# An antibody Fv against a Conexibacter deaminase

The target was 2-iminobutanoate/2-iminopropanoate deaminase from Conexibacter, possibly a single domain of it: MKRQVRTDKTPAPSGSYSQAIVSGGVVYTAGQGPFRPGSDEPVGEDVAAQTRQTLENLAAVLEAAGSSMEAVVKTTVFLHDLGEFAEFDAVYAEYFPDPKPARSTIGCDLGFFKVEIEAVAAVTS

The starting binder was an antibody Fv with heavy and light variable domains: VH: EVQLAESGGGLVQPGGSLRLSCAASGFILGLHLMHWVRQVTGNGLEWVSTIAPRGLTAYSDSVKGRFTVSRENAKNALFLQINGLRAGDTAVYYCARGDRKLEYAIDLWGRGTLVTVSS VL: DIQMTQSPSSLSASLGDRVTITCRASQTIKNYLNWYQQKPGKAPKLLIYGASKLQIGVPSRFSGSGSGTDFTLTISSLQPEDFATYYCQQSFRRPRYTFGQGTRLEIK

Predicted structure:
Amino acid sequence: MKRQVRTDKTPAPSGSYSQAIVSGGVVYTAGQGPFRPGSDEPVGEDVAAQTRQTLENLAAVLEAAGSSMEAVVKTTVFLHDLGEFAEFDAVYAEYFPDPKPARSTIGCDLGFFKVEIEAVAAVTS
Amino acid sequence: EVQLAESGGGLVQPGGSLRLSCAASGFILGLHLMHWVRQVTGNGLEWVSTIAPRGLTAYSDSVKGRFTVSRENAKNALFLQINGLRAGDTAVYYCARGDRKLEYAIDLWGRGTLVTVSS
Amino acid sequence: DIQMTQSPSSLSASLGDRVTITCRASQTIKNYLNWYQQKPGKAPKLLIYGASKLQIGVPSRFSGSGSGTDFTLTISSLQPEDFATYYCQQSFRRPRYTFGQGTRLEIK
Repeated sequence: MKRQVRTDKTPAPSGSYSQAIVSGGVVYTAGQGPFRPGSDEPVGEDVAAQTRQTLENLAAVLEAAGSSMEAVVKTTVFLHDLGEFAEFDAVYAEYFPDPKPARSTIGCDLGFFKVEIEAVAAVTS
Repeated sequence: EVQLAESGGGLVQPGGSLRLSCAASGFILGLHLMHWVRQVTGNGLEWVSTIAPRGLTAYSDSVKGRFTVSRENAKNALFLQINGLRAGDTAVYYCARGDRKLEYAIDLWGRGTLVTVSS
Repeated sequence: DIQMTQSPSSLSASLGDRVTITCRASQTIKNYLNWYQQKPGKAPKLLIYGASKLQIGVPSRFSGSGSGTDFTLTISSLQPEDFATYYCQQSFRRPRYTFGQGTRLEIK
């Protein structure tokens, strides 16, 4: 049985998907981007600022799902430009306590923003 | 061979609606940033709307809430639903492609379709 | 929005002349500046992207320069087919592009 997660604290889905799904005590988030609800402009001009907003959105979706950043076990990170890895990683490290989640990072065309992150986490509440 | 062709323009009364279409040939439309850009006769160009490959849309403040951009990948076509039309919306509407290799400059434009809002 | 201001608004020149058109952004746009040519009744055509990079098929008499806020399009030796309107456009705030008001280049 799967449960849809909905929250006004992050952007509404822009296509045929849910912000997150809970199943079997596990949260699976959609990829989060660097946007505020109701805005079509990425927050910040550089990857550091965009990573910060993306991770704030991820935290909000996890909270709505009964989870938290501490309960994240896996992230998948999409970077528009892999040459910006170090700047991205410095901000990312601020958001996850030890032990850090497992992570894959891949370069791909994100169009008009620099970073997208999805997570798998345990439900904690 | 690579081209964009707009249609659906015409004369409309204030408050009316039109649906603009753009057919792409020679490339896969859904893999690009696709834009609507308009030009009032004798005046400059104005970005109107964009749809990204993964479906994220953006609108200029002057049209937000009234215009809706969409895409049908099976038809290789872009659309703009334009509602609540005003005299200031009278313009030639261009379908346009942003190319990542060109740092998202607009490298391909259609011929345009004229929307005239009678006063 | 980032305001783009072109100079001059119009300009008359003779065949063979060197022509310079300028574009100023209201804030830094780094090198994310594009130039377009538009002839009457036709769609715009990309000439220059990234401030200085020549699009395929554009004659080498066209060149672009500048960064930050101040940009220049130069035509080194004006040809009959170059009489048109020229627009600059910033792509720094994708997808919220803004265009200059245009520079109309006429035969003298």

The site consisted mostly of target loops, where Phe35, Phe112 and Phe113 offered hydrophobic surface among acidic residues such as Asp40, Glu41, Glu45 and Asp109. Residues are numbered sequentially along each chain, not by an antibody convention, and binder residues are labelled heavy or light.

All structures and binding outcomes here were computed, and none was measured. Each round tested one mutation against the incumbent, the best design up to that point.

## Arginines facing acidic residues

In the first round, heavy R54K decreased the binder's predicted affinity. Heavy Arg54, in CDR-H2, had formed a salt bridge with target Glu116, whereas the lysine variant could not be placed reliably on the target. Lysine kept the charge, so arginine's longer reach or broader hydrogen-bonding group may have mattered.

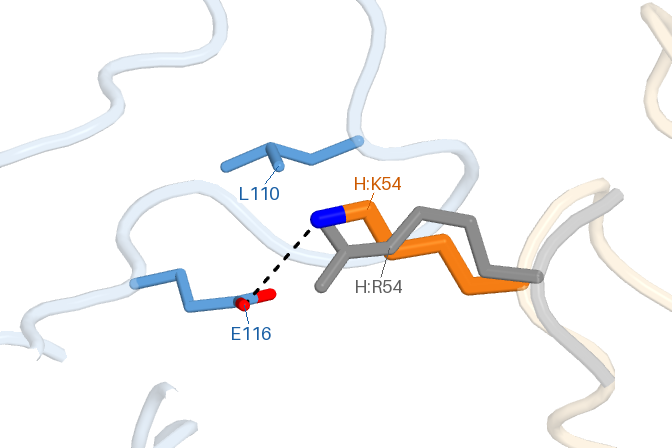
Heavy R54K near target Leu110 and Glu116, with the old side chain gray, the new one orange and target residues blue. Each close-up shows one of several predicted models, with close polar atoms joined by dashes; the discussion ignores those that don't recur across predictions.

The light R96N variant was predicted to bind less strongly than the incumbent. Light Arg96, in CDR-L3, had paired with target Asp40 and Glu41. The variant's position was uncertain, but a short, neutral asparagine could not have supplied those salt bridges.

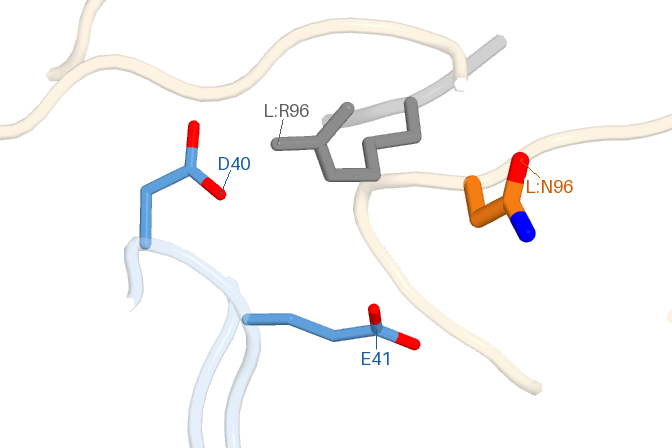
Light R96N near target Asp40 and Glu41.

## CDR-L3 beside target Phe112

With light R94F, the modelled hold on the target loosened. Light Arg94 had only grazed target Gly111 and Phe112, and no dependable arrangement emerged for the variant. Those faint contacts did not explain the loss, though a rigid ring may have been hard to accommodate.

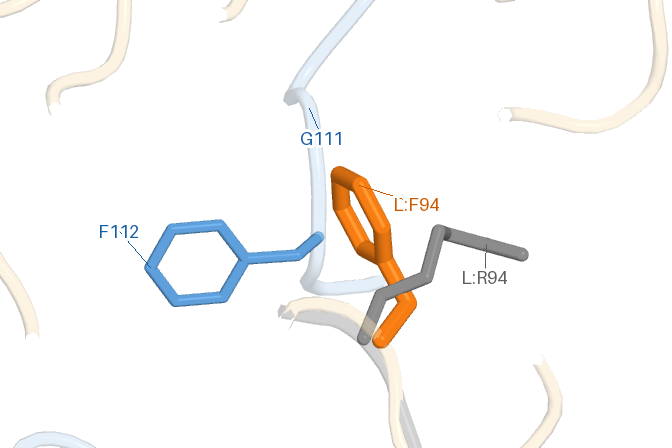
Light R94F, overlaid on the earlier design's pose, near target Gly111 and Phe112.

Light R94S left predicted affinity about unchanged. Serine rested against target Phe112, as heavy Ala52 now did, and light Arg96 packed against target Glu41. Position 94 apparently tolerated a small residue and did not require a charge. Without a gain, the incumbent stayed.

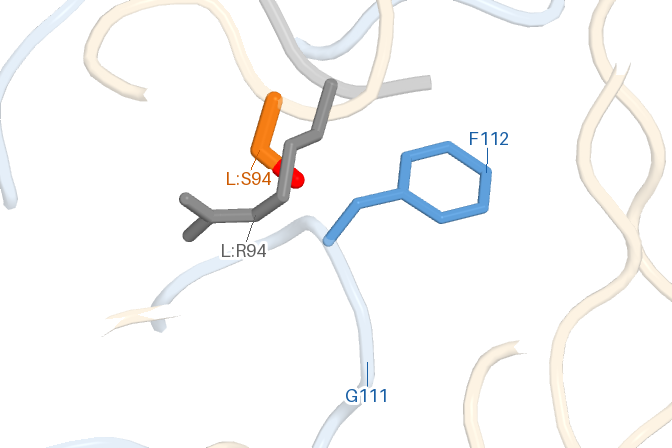
Light R94S near target Gly111 and Phe112.

The light P95L variant bound less strongly than the incumbent in the prediction. Light Pro95 had lain against target Phe112, while leucine left the binding geometry unresolved. Since both residues are nonpolar, proline's compact shape or its restraint of the loop was probably what counted.

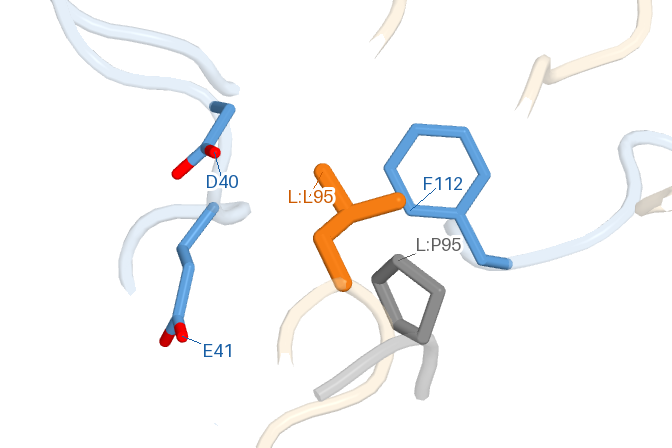
Light P95L near target Asp40, Glu41 and Phe112.

## CDR-H3 beside target His80

With heavy Y104D, the predicted hold tightened, and this variant became the incumbent. Heavy Tyr104 had packed against target His80 and Gly111 and hydrogen-bonded to Asp109. Aspartate instead hydrogen-bonded to His80, despite lying near the like charge of Asp109.

Elsewhere, heavy Ala52 met target Phe112, light Lys30 formed a salt bridge with target Glu84, and light Arg94 hydrogen-bonded to the target's Gly111 backbone. The benefit may therefore have come partly from a resettling of the whole interface.

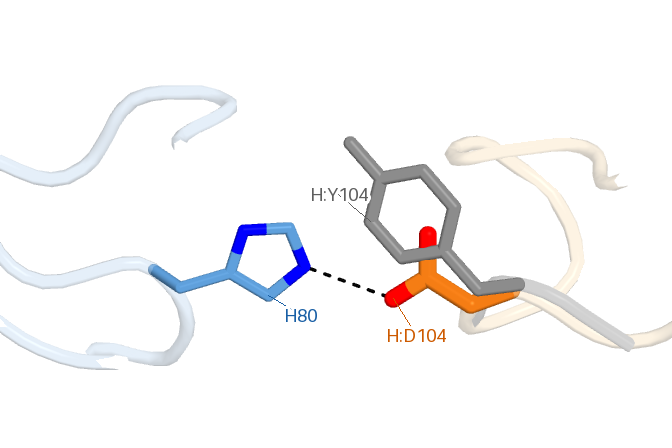
Heavy Y104D near target His80, with the old binder overlaid on the new pose.

Heavy D104I decreased predicted affinity, so aspartate was retained. Isoleucine, whose side chain cannot hydrogen-bond, made no lasting target contact. Heavy Leu102 gained packing against target His80, but heavy Arg100 lost its bond to the His80 backbone and its packing on Asp109, and light Lys30 lost its salt bridge. A short polar side chain seemed to suit position 104 best.

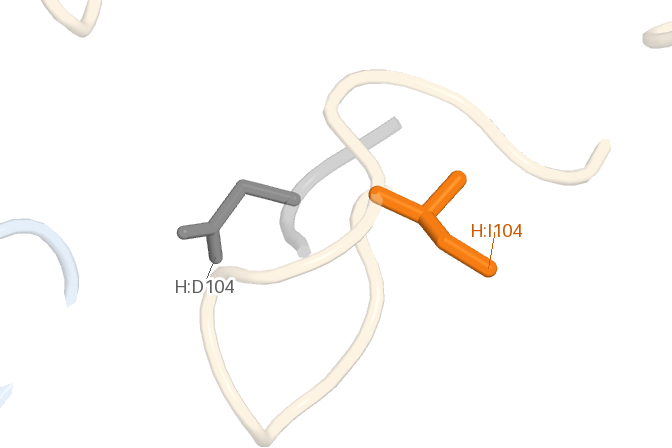
Heavy D104I, with the old binder overlaid on the new pose and no target residue close enough to draw.

## The flanks of the heavy-chain contact

The heavy T57H variant was predicted to bind about as strongly as the incumbent and was not kept. Heavy Thr57, in CDR-H2, had hydrogen-bonded through its backbone to target Asp40, while histidine only brushed Asp40 and Phe112. That bond appeared dispensable.

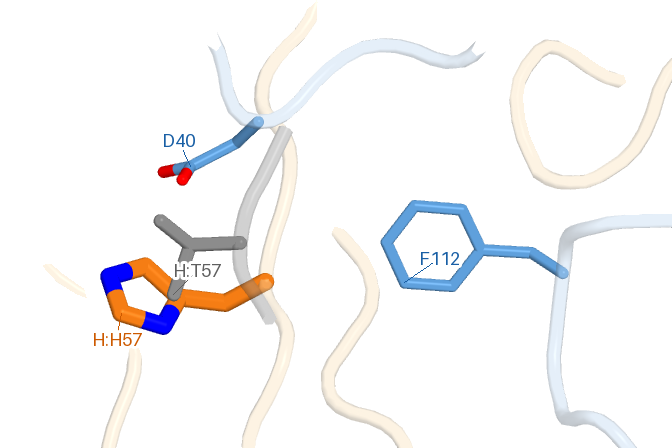
Heavy T57H near target Asp40 and Phe112.

With heavy R100N, the modelled hold stayed about level, and the incumbent stood. Heavy Arg100, in CDR-H3, had hydrogen-bonded to the backbone of target His80 and Cys108 and packed against both, as well as Asp109. Asparagine kept only the Asp109 packing, suggesting that arginine's charge and extra contacts brought little net benefit.

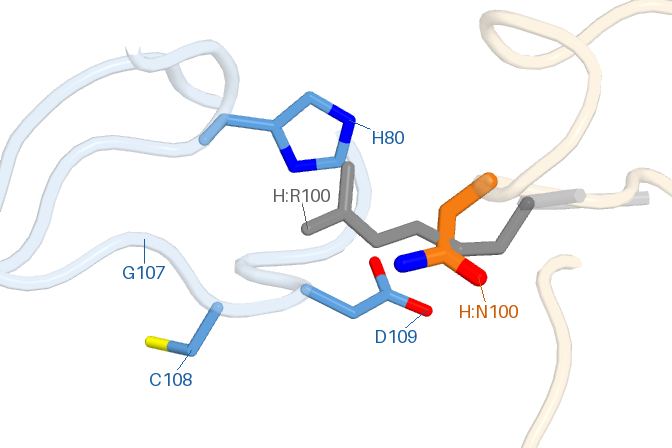
Heavy R100N near target His80, Gly107, Cys108 and Asp109.

## The CDR-L1 edge and the hydrophobic patch

Light Y32R decreased predicted affinity. Light Tyr32, in CDR-L1, had hydrogen-bonded to target Asp81 and packed against Glu84. Arginine formed salt bridges with both, while light Lys30 lost its own to Glu84, and heavy Asp104 no longer lay close to target Asp109. The contacts gave no clear reason for the decline, but complementary charges evidently did not guarantee a gain.

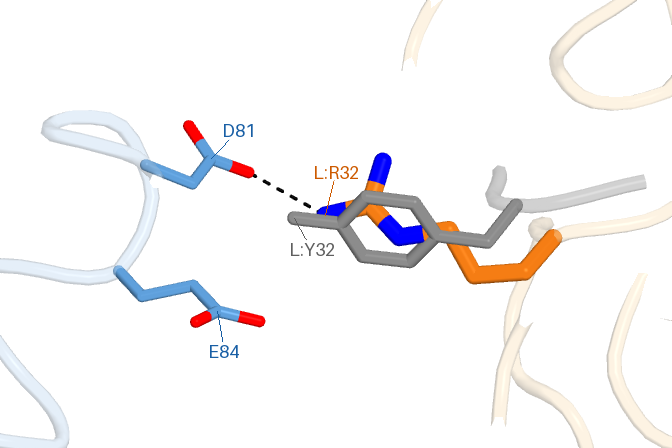
Light Y32R near target Asp81 and Glu84.

The heavy L56V variant was predicted to bind far less strongly than the incumbent. Heavy Leu56, in CDR-H2, had packed against target Phe35, Asp40, Phe112 and Phe113, whereas valine reached only Phe112. New packing by heavy Ala58 on Phe112 and heavy Asp104 on His80 did not compensate. One carbon shorter and branched nearer the backbone, valine probably left the aromatic patch underfilled.

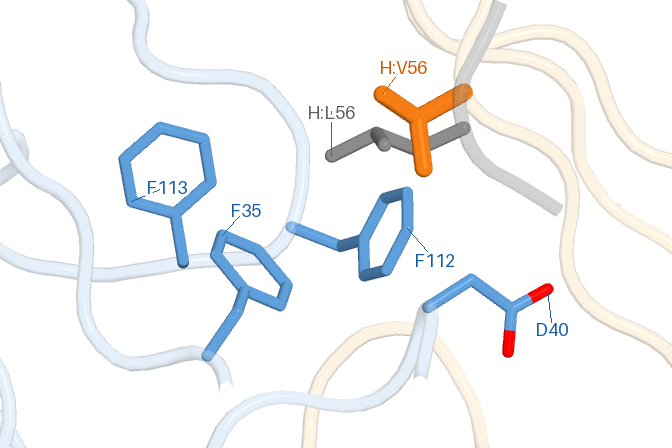
Heavy L56V near target Phe35, Asp40, Phe112 and Phe113.

With light Y32E, the predicted hold tightened, giving a new incumbent. Glutamate gave up tyrosine's contacts with target Asp81 and Glu84 and found no stable partner. Heavy Ala58 gained packing against target Asp40 and Phe112, the heavy Tyr59 backbone bonded to Asp40, and heavy Asp104 moved clear of target Asp109. Light Gln27 lost a hydrogen bond to target Glu45, and light Lys30 lost its salt bridge.

Those last losses were evidently affordable. The Lys30 bridge had also vanished with Y32R, so it could not account for the opposite outcomes, and the gain here may have been indirect.

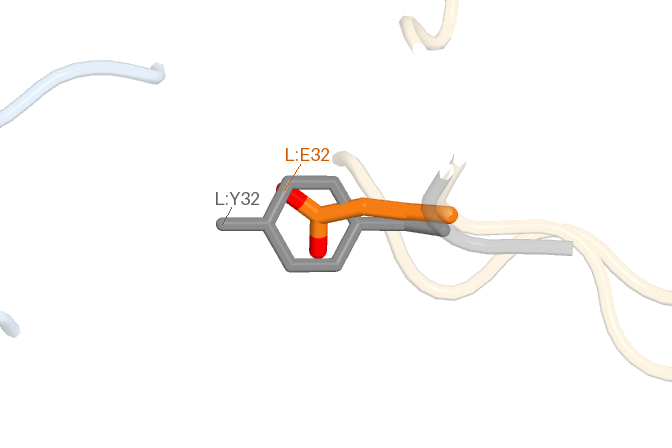
Light Y32E, with the old binder overlaid on the new pose and no target residue close enough to draw.

## Heavy positions near target Asp40 and Cys108

Heavy T57I did not appreciably alter predicted affinity and was set aside. In this incumbent, heavy Thr57 only skimmed target Asp40 and Phe112, and isoleucine did the same. As with histidine, the side chain seemed to matter little.

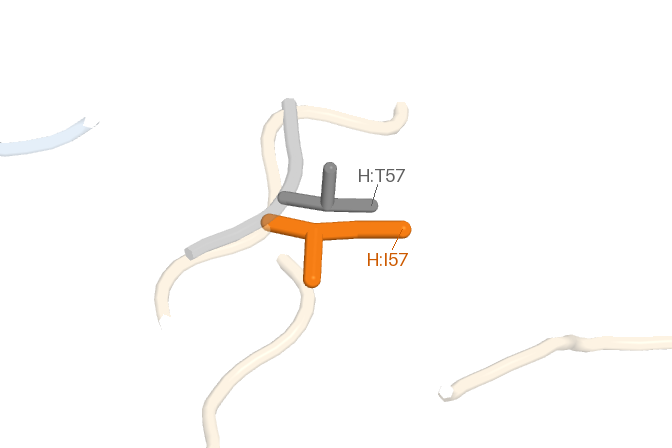
Heavy T57I, with no target residue close enough to draw.

The heavy R100Y variant was predicted to bind more strongly than the incumbent and replaced it. Heavy Arg100 had been bonded to the target's His80 backbone and packed against His80 and Asp109. Tyrosine kept these contacts and added packing and a backbone hydrogen bond at Cys108. Arginine had made similar contacts earlier without outperforming asparagine, so the rigid ring may simply have fitted better.

Around target Asp40, heavy Leu56 packing and the heavy Thr57 backbone bond returned, while contacts from heavy Ala58, Tyr59 and Lys64 disappeared. Heavy Asp104 again lay near target Asp109.

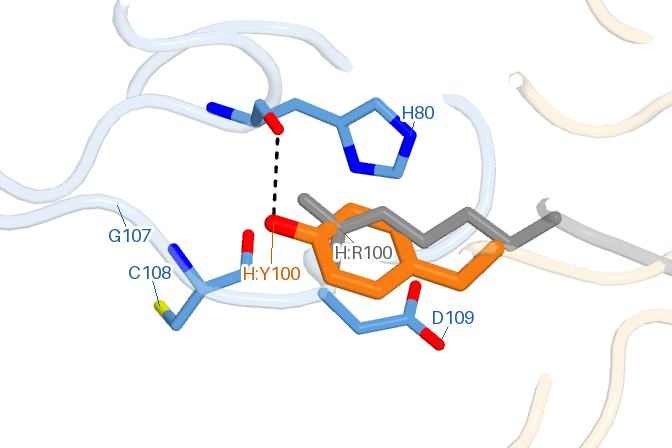
Heavy R100Y near target His80, Gly107, Cys108 and Asp109.

## The resulting interface

The best design overall carried heavy Y104D, light Y32E and heavy R100Y: VH: EVQLAESGGGLVQPGGSLRLSCAASGFILGLHLMHWVRQVTGNGLEWVSTIAPRGLTAYSDSVKGRFTVSRENAKNALFLQINGLRAGDTAVYYCARGDYKLEDAIDLWGRGTLVTVSS VL: DIQMTQSPSSLSASLGDRVTITCRASQTIKNELNWYQQKPGKAPKLLIYGASKLQIGVPSRFSGSGSGTDFTLTISSLQPEDFATYYCQQSFRRPRYTFGQGTRLEIK

It was predicted to bind far more strongly than the starting Fv, with a confidently modelled interface. Light Glu32 now formed a salt bridge with target Lys114, though it also lay near Glu84, and light Lys30 paired with target Glu84 and Glu87.

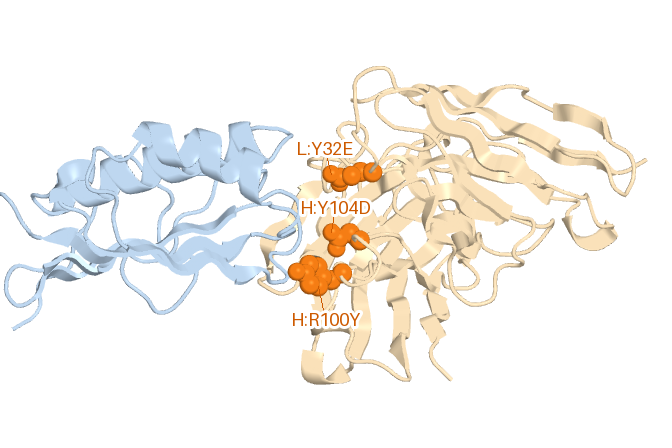
The final complex, with the target pale blue, the binder pale orange and side chains that differ from the start as orange spheres.

## What the predictions favored

The predictions favored hydrophobic cover for target Phe35, Phe112 and Phe113, with leucine's reach at heavy 56 and proline at light 95. They favored arginine at heavy 54 for target Glu116 and at light 96 for Glu41. Around target His80 and Cys108, they preferred tyrosine at heavy 100 and a short hydrogen-bonding aspartate at heavy 104. Light 32 did best as glutamate, while heavy 57 accepted both replacements tried.

They disfavored shortening heavy Leu56 most of all, and also lysine at heavy 54, isoleucine at heavy 104, phenylalanine at light 94, leucine at light 95 and asparagine at light 96. Arginine at light 32 was another choice to avoid: even on this acidic surface, added positive charge was no assurance of tighter predicted binding.